# Designing a nanobody against a bacterial DUF427 protein

The target, a bacterial DUF427 domain-containing protein: MKAIWNNKVIAQSNNTVLVQGNEYFPPDSILKEYFSMTELHTTCPLKGVASYYNINVDGDENLEGAWFYPNPKPGYENISNYVAFWNGIKIEHD

The starting nanobody: QVQLQESGGGLVQAGGSLRLSCAASGSIFSLYLMGWYRQAPGKQRELVAHSPSGEEPGYADSVKGRFTISRDNAKNTVYLQMNSLKPEDTAVYYCNARPYEPTSSGGSYWGQGTQVTVSS

The site on the target spans strands and loops. It includes a stretch from Glu39 to Pro45, the aromatic residues Tyr52, Trp67 and Trp86, and a hydrophobic Leu63 between the acidic Glu61 and Glu64, along with Asn22, Asn87 and Ile91. Residues are numbered sequentially along each chain, not by an antibody scheme.

Every structure here is predicted, and every effect comes from a computed assessment of the interface rather than a measurement. Each design is made from the running best and compared with it. At first that is the starting nanobody, which has no reliable placement on the target.

1. Mutating the binder's tyrosine 59 to phenylalanine in CDR2 and serine 108 to glycine in CDR3 decreases predicted affinity. Each mutation removes a hydroxyl group, but neither this design nor its parent settles convincingly on the target, so contacts cannot explain the drop.

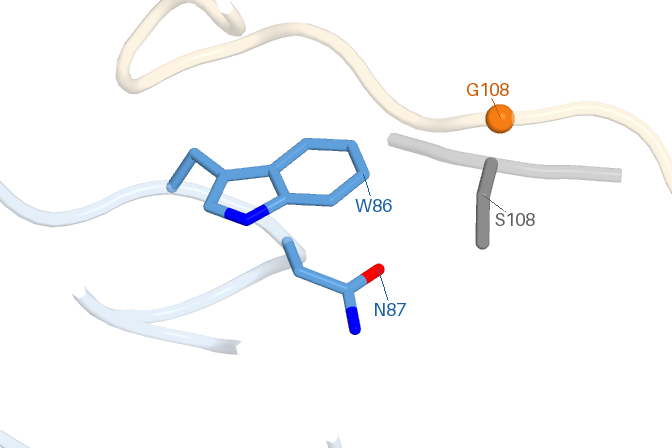
Serine 108 to glycine near target Trp86 and Asn87, with the old side chain in gray, the new residue in orange and target residues in blue. The close-ups each come from a single predicted structure, whose polar contacts are dashed; some don't hold up in repeat predictions, and the text doesn't count them.

2. With serine 108 to asparagine alone, the nanobody is predicted to bind more tightly. It now has a defined pose, in which Asn108 lies against target Trp86 and Asn87 and hydrogen-bonds to the latter. An amide reaches farther than serine's hydroxyl and can both donate and accept hydrogen bonds, which probably suits this loop. This design becomes the running best.

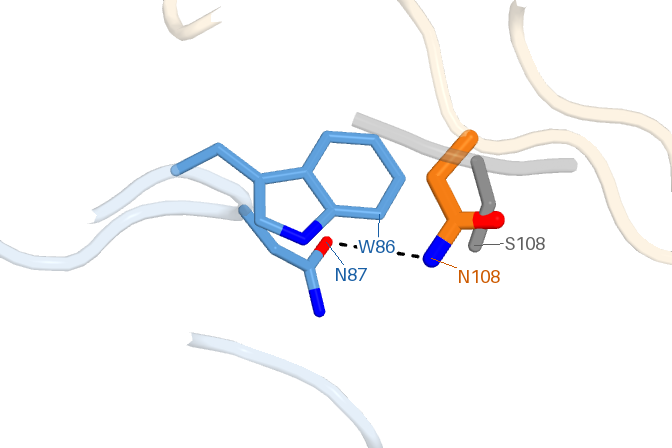
Serine 108 to asparagine, with target Trp86 and Asn87.

3. Changing glycine 106 to isoleucine in CDR3 lowers predicted affinity. Either residue only grazes target Trp86. Elsewhere, the backbone of binder Tyr100 gains a hydrogen bond to target Thr42 and binder Glu101 gains a salt bridge to target Lys47, but Asn108 loses its bond to target Asn87. A branched residue in place of flexible glycine may reshape the loop at a net cost.

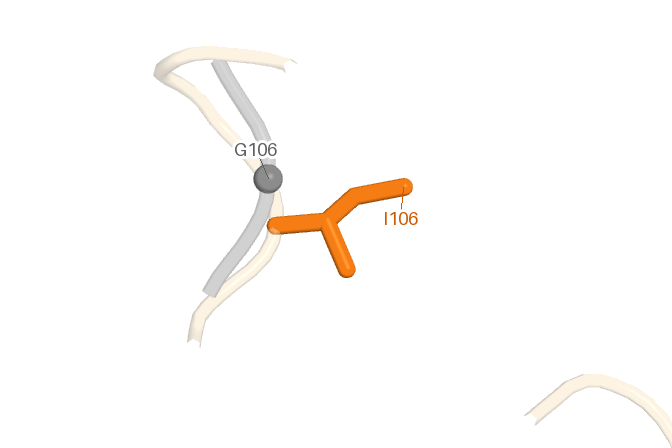
Glycine 106 to isoleucine, with no target residue near enough to draw.

4. Leucine 33 to aspartate in CDR1, with glycine 106 to arginine, decreases predicted affinity sharply. Binder Leu33 had light contact with target Leu40 and Thr42, and the variant cannot be placed with confidence. A charge beside that hydrophobic target leucine could be costly, as could losing the glycine.

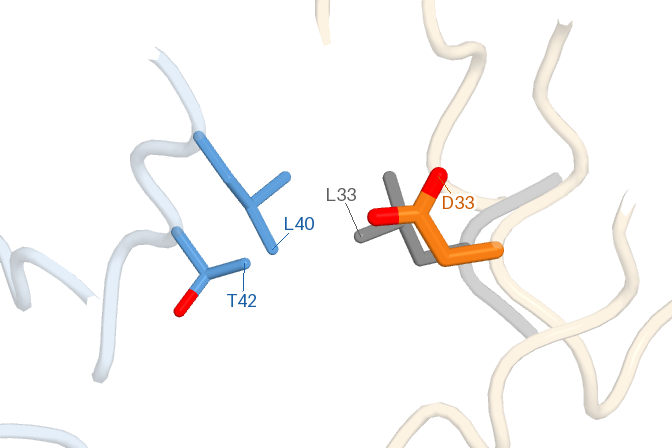
Leucine 33 to aspartate, with target Leu40 and Thr42.

5. A design with glutamate 101 to valine and proline 102 to isoleucine, both in CDR3, is predicted to bind far more weakly. In the running best, Glu101 brushes target Cys44 and Pro45, while Pro102 rests against target Tyr52 and Trp67. The variant has no dependable pose. Proline stiffens a loop and fits well against aromatic rings, so its loss is a plausible cause, though not an isolated one.

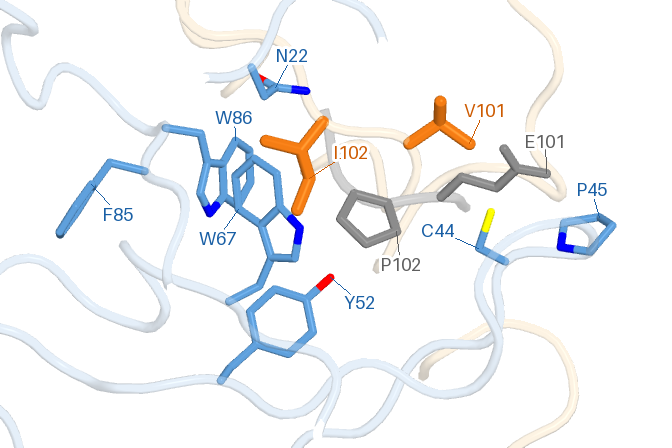
Glutamate 101 to valine and proline 102 to isoleucine, with target Cys44, Pro45, Tyr52 and Trp67.

6. Pairing histidine 50 to leucine in CDR2 with glutamate 101 to methionine brings a large decrease in predicted affinity. Binder His50 had been lying against target Leu40, and now the whole placement is uncertain. Leucine might seem a natural partner for leucine, but it lacks histidine's flat, polar ring. Either mutation could be responsible.

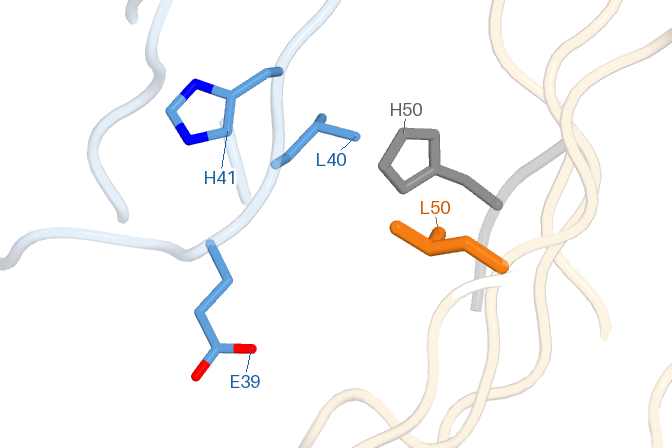
Histidine 50 to leucine, with target Glu39, Leu40 and His41.

7. With glycine 58 to isoleucine in CDR2 and proline 102 to serine, predicted affinity falls steeply. No clear pose remains. Binder Gly58 had no consistent contact with the target, so suspicion falls on losing the proline's fit against target Tyr52 and Trp67, although isoleucine might also distort CDR2.

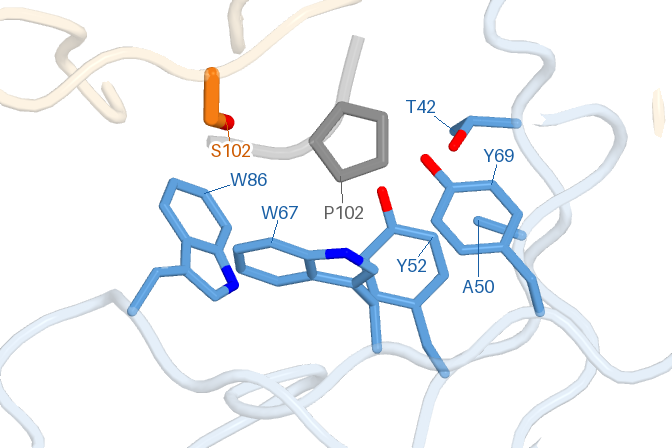
Proline 102 to serine, overlaid on the earlier pose, with target Tyr52, Trp67, Tyr69 and Trp86.

8. Tyrosine 59 to phenylalanine and glycine 106 to phenylalanine give a design predicted to bind more weakly. Binder Tyr59 had no steady partner and Gly106 only skimmed target Trp86, yet the pose becomes unreliable. The contacts offer little explanation, but every replacement of Gly106 so far fits the idea that the loop needs its flexibility.

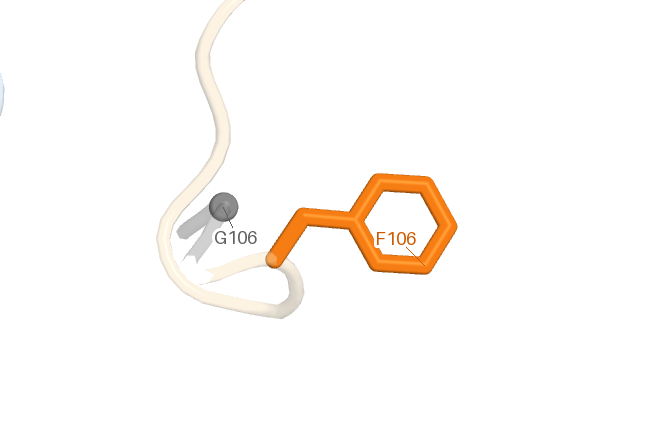
Glycine 106 to phenylalanine, with no target residue within drawing range.

9. Mutating leucine 33 to asparagine and tyrosine 59 to aspartate decreases predicted affinity. Binder Asn33 meets target Thr42 and hydrogen-bonds to the backbone of Thr43, while Asp59 grazes target Glu39. The nanobody shifts, bringing its Pro52 onto target His41 and its Glu55 onto target Thr43 and Val49. In exchange, its Arg45 loses packing with target Leu63, and its Arg98 with target Glu64 and Trp86. The lost contacts appear to be worth more than the new ones.

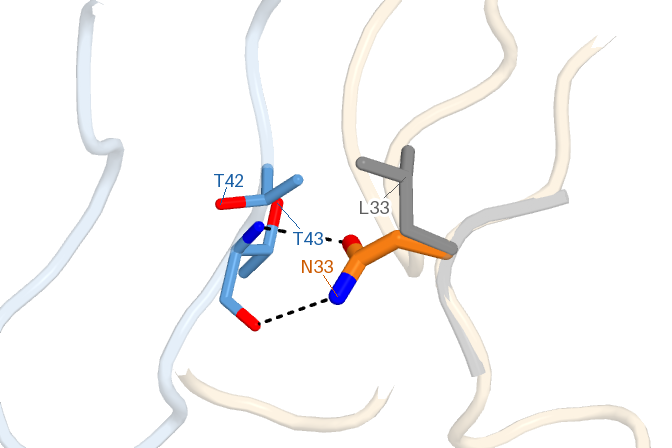
Leucine 33 to asparagine, with the old binder overlaid on the new pose beside target Thr42 and Thr43.

10. The single mutation of arginine 98 to tyrosine in CDR3 greatly decreases predicted affinity. Arg98 had formed a salt bridge with target Glu64 while leaning on target Trp86, and without it the nanobody finds no convincing position. Tyrosine offers bulk but no positive charge, which suggests that the charge pair anchors the interface.

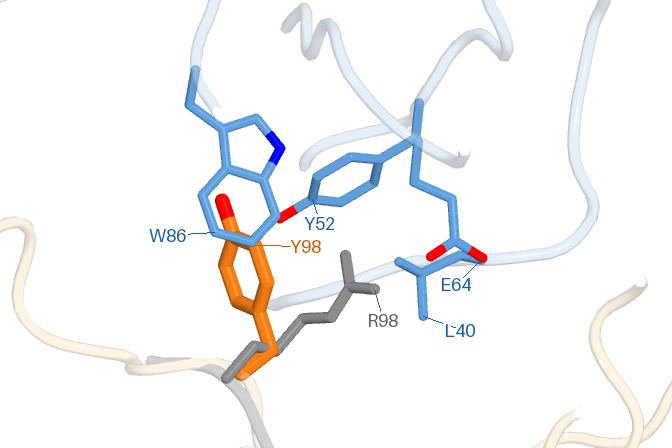
Arginine 98 to tyrosine, overlaid on the earlier pose, with target Leu40, Tyr52, Glu64 and Trp86.

11. After glutamate 101 to asparagine and asparagine 108 to aspartate, the nanobody is predicted to bind much more weakly. Its placement is also in doubt. Aspartate has the shape of Asn108 but cannot donate a side-chain hydrogen bond to target Asn87, and it would put a charge beside target Trp86. The change at binder position 101 may contribute too.

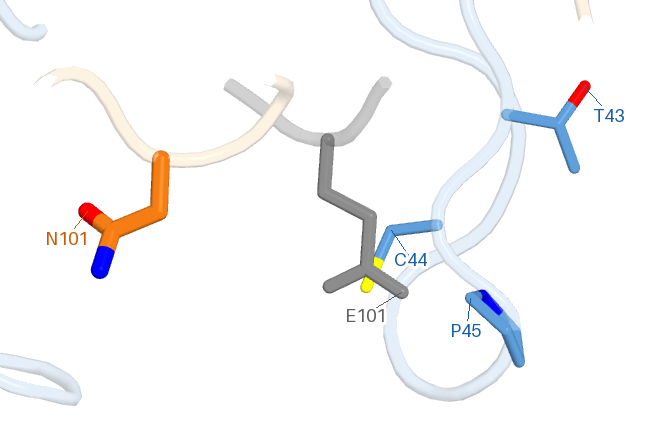
Glutamate 101 to asparagine, overlaid on the earlier pose, with target Thr43, Cys44 and Pro45.

12. Threonine 103 to glutamate in CDR3, together with asparagine 108 to serine, causes a large drop in predicted affinity. The defined pose disappears. Undoing the earlier gain at position 108 could be enough to account for this, so little can be said about glutamate, which replaces a threonine in loose contact with target Asn22, Trp67 and Trp86.

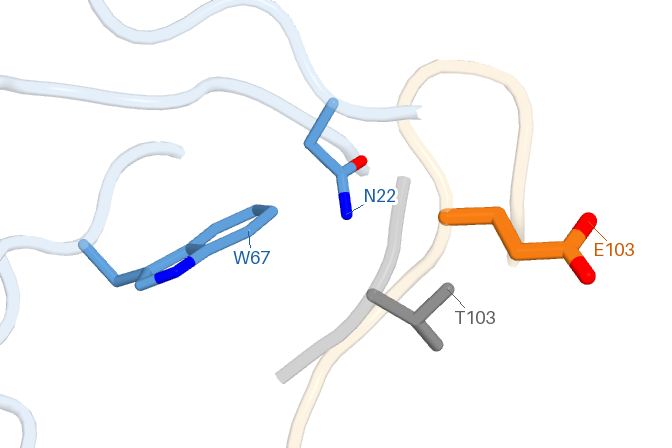
Threonine 103 to glutamate, with target Asn22 and Trp67.

13. With threonine 103 to serine and serine 104 to tyrosine in CDR3, predicted affinity increases greatly. Binder position 103 keeps the same light contacts. Position 104 keeps its backbone hydrogen bond to target Asn22, but trades its side-chain bond there for one to the backbone of target Ile91, and also packs against that isoleucine. Binder His50 gains a hydrogen bond to the backbone of target His41. Tyrosine's long reach, offering both a ring and a hydroxyl, is the likelier explanation, though neither mutation is tested alone. Both carry forward in the new running best.

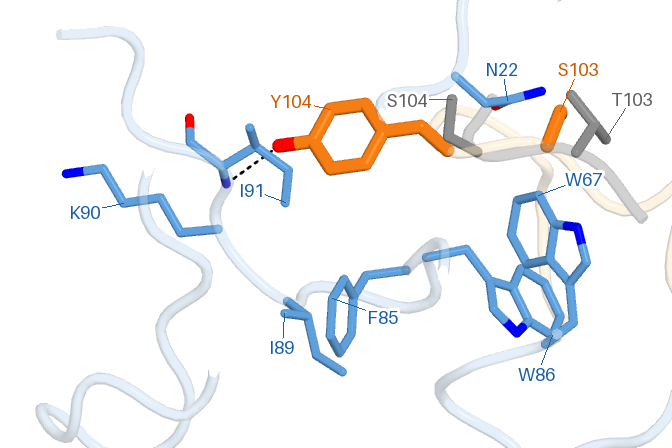
Threonine 103 to serine and serine 104 to tyrosine, with target Asn22, Trp67, Trp86 and Ile91.

14. Histidine 50 to isoleucine plus proline 102 to valine yields a design predicted to bind far more weakly. It has no trustworthy pose. Isoleucine's side chain cannot hydrogen-bond to target His41, and valine lacks the ring that lay against target Tyr52 and Trp67. Either loss could matter.

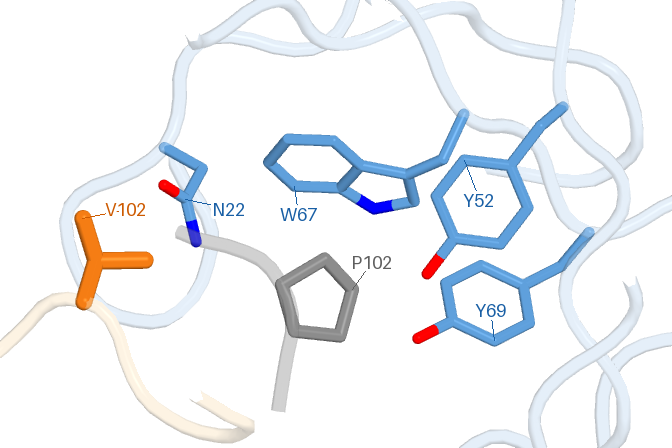
Proline 102 to valine, overlaid on the earlier pose, with target Asn22, Tyr52, Trp67 and Tyr69.

15. Changing glutamate 55 to leucine in CDR2 leaves predicted affinity about the same. Both side chains only just reach target Thr43, and new packing between binder Tyr37 and target Leu63 brings no evident benefit. The charge at position 55 seems dispensable. The running best stays as it is.

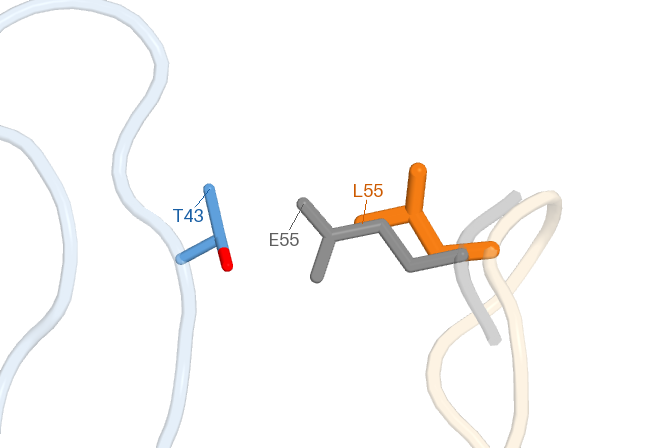
Glutamate 55 to leucine, with target Thr43.

16. Leucine 33 to valine, combined with tyrosine 100 to phenylalanine in CDR3, decreases predicted affinity. The shorter Val33 still brushes target Thr42 but no longer Leu40, which binder Arg98 now contacts. Tyr100 had rested on target Thr43 and hydrogen-bonded to its backbone, whereas Phe100, lacking the hydroxyl, lies against target Pro45. The missing bond is a reasonable suspect, although valine may share the blame.

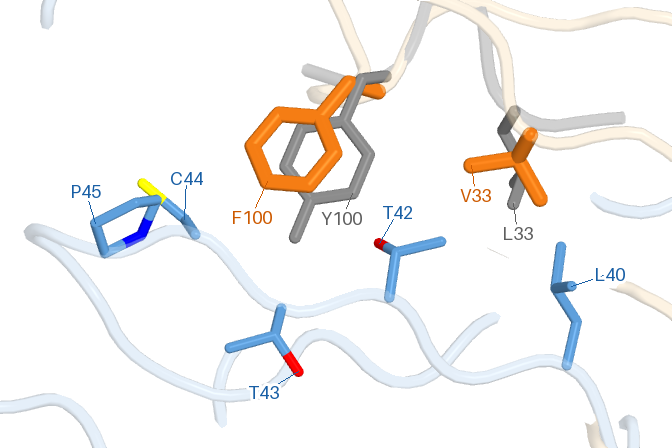
Leucine 33 to valine and tyrosine 100 to phenylalanine, with target Leu40, Thr42, Thr43 and Pro45.

17. A design carrying glutamate 55 to tyrosine and arginine 98 to tyrosine is predicted to bind much more weakly. It cannot be reliably positioned. As in design 10, losing the salt bridge to target Glu64 is probably sufficient, which leaves the effect of Tyr55 unreadable here.

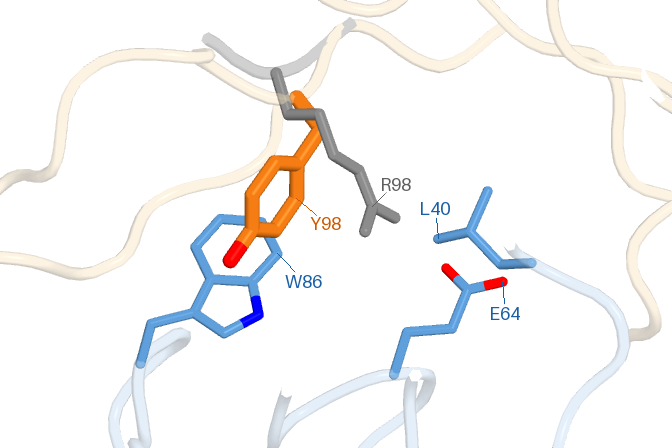
Arginine 98 to tyrosine, overlaid on the earlier pose, with target Leu40, Glu64 and Trp86.

18. Mutating glutamate 55 to isoleucine and serine 103 to arginine lowers predicted affinity. Binder position 55 still grazes target Thr43, and position 103 still grazes target Asn22, Trp67 and Trp86, so the contacts do not show why. A long, charged side chain may be awkward at 103.

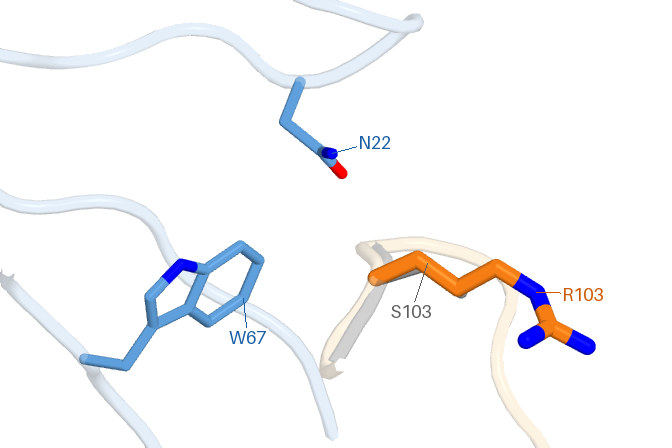
Serine 103 to arginine, with target Asn22 and Trp67.

19. With proline 52 to alanine and glutamate 55 to tyrosine, both in CDR2, the nanobody is predicted to bind more tightly. Binder position 52 has no lasting target contact before or after, but Tyr55 packs against target Thr43, which glutamate only skimmed. Binder Tyr100 adds contact with target Thr42, while His50 loses its bond to target His41. A broad ring may cover Thr43 better than leucine or isoleucine does, and alanine may help by relaxing the loop. This design becomes the running best.

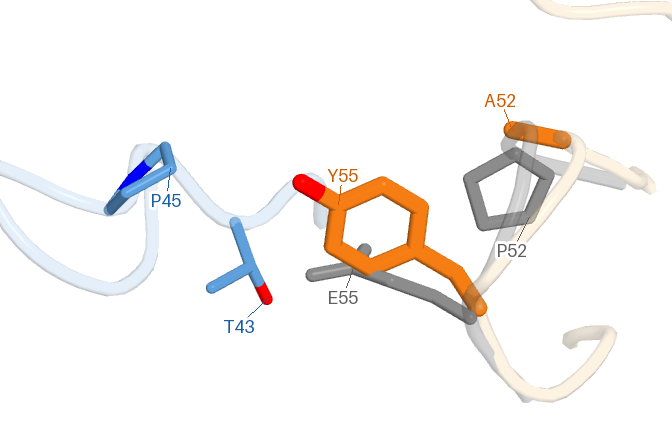
Proline 52 to alanine and glutamate 55 to tyrosine, with target Thr43 and Pro45.

Design 19 is the best overall. It has a confidently modelled interface and is predicted to bind far more tightly than the start. It carries proline 52 to alanine, glutamate 55 to tyrosine, threonine 103 to serine, serine 104 to tyrosine and serine 108 to asparagine.

Its sequence: QVQLQESGGGLVQAGGSLRLSCAASGSIFSLYLMGWYRQAPGKQRELVAHSASGYEPGYADSVKGRFTISRDNAKNTVYLQMNSLKPEDTAVYYCNARPYEPSYSGGNYWGQGTQVTVSS

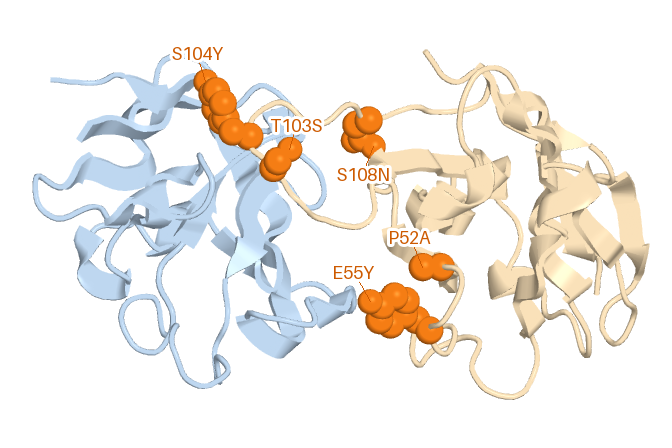
The whole final complex, with the target in pale blue, the binder in pale orange and the side chains that differ from the start as orange spheres.

Against this target, the predictions favor an interface built around CDR3. The clearest evidence, from single mutations, supports a positively charged arginine at 98 for target Glu64 and Trp86, a neutral amide at 108 for target Trp86 and Asn87, and glycine at 106. Paired mutations point to proline at 102 against target Tyr52 and Trp67, a small residue at 103, and tyrosines at 100 and 104, whose hydroxyls reach the target backbone at Thr43 and Ile91. Binder Glu101, which ends up against target Cys44, seems worth keeping, though it is never changed alone.

In CDR2, the predictions favor histidine at 50 against target Leu40 and an aromatic ring at 55 against target Thr43, accompanied by alanine at 52. The framework adds modelled contacts that no mutation tests: Tyr37 with target Glu64, Gln44 with target Glu61, Arg45 and Trp110 with target Leu63, and Leu47 with target Glu39 and Leu40. The backbone of binder Asp61 also hydrogen-bonds to target Glu39, although this brings like charges close together.

The predictions disfavor removing the binder's charge at 98, adding bulk at 106 and, less certainly, replacing Pro102 or Leu33 or placing a charge at 103 or 108. They also disfavor gaining contacts around target Thr42 and Thr43 at the expense of those with target Leu63, Glu64, Trp86 and Asn87.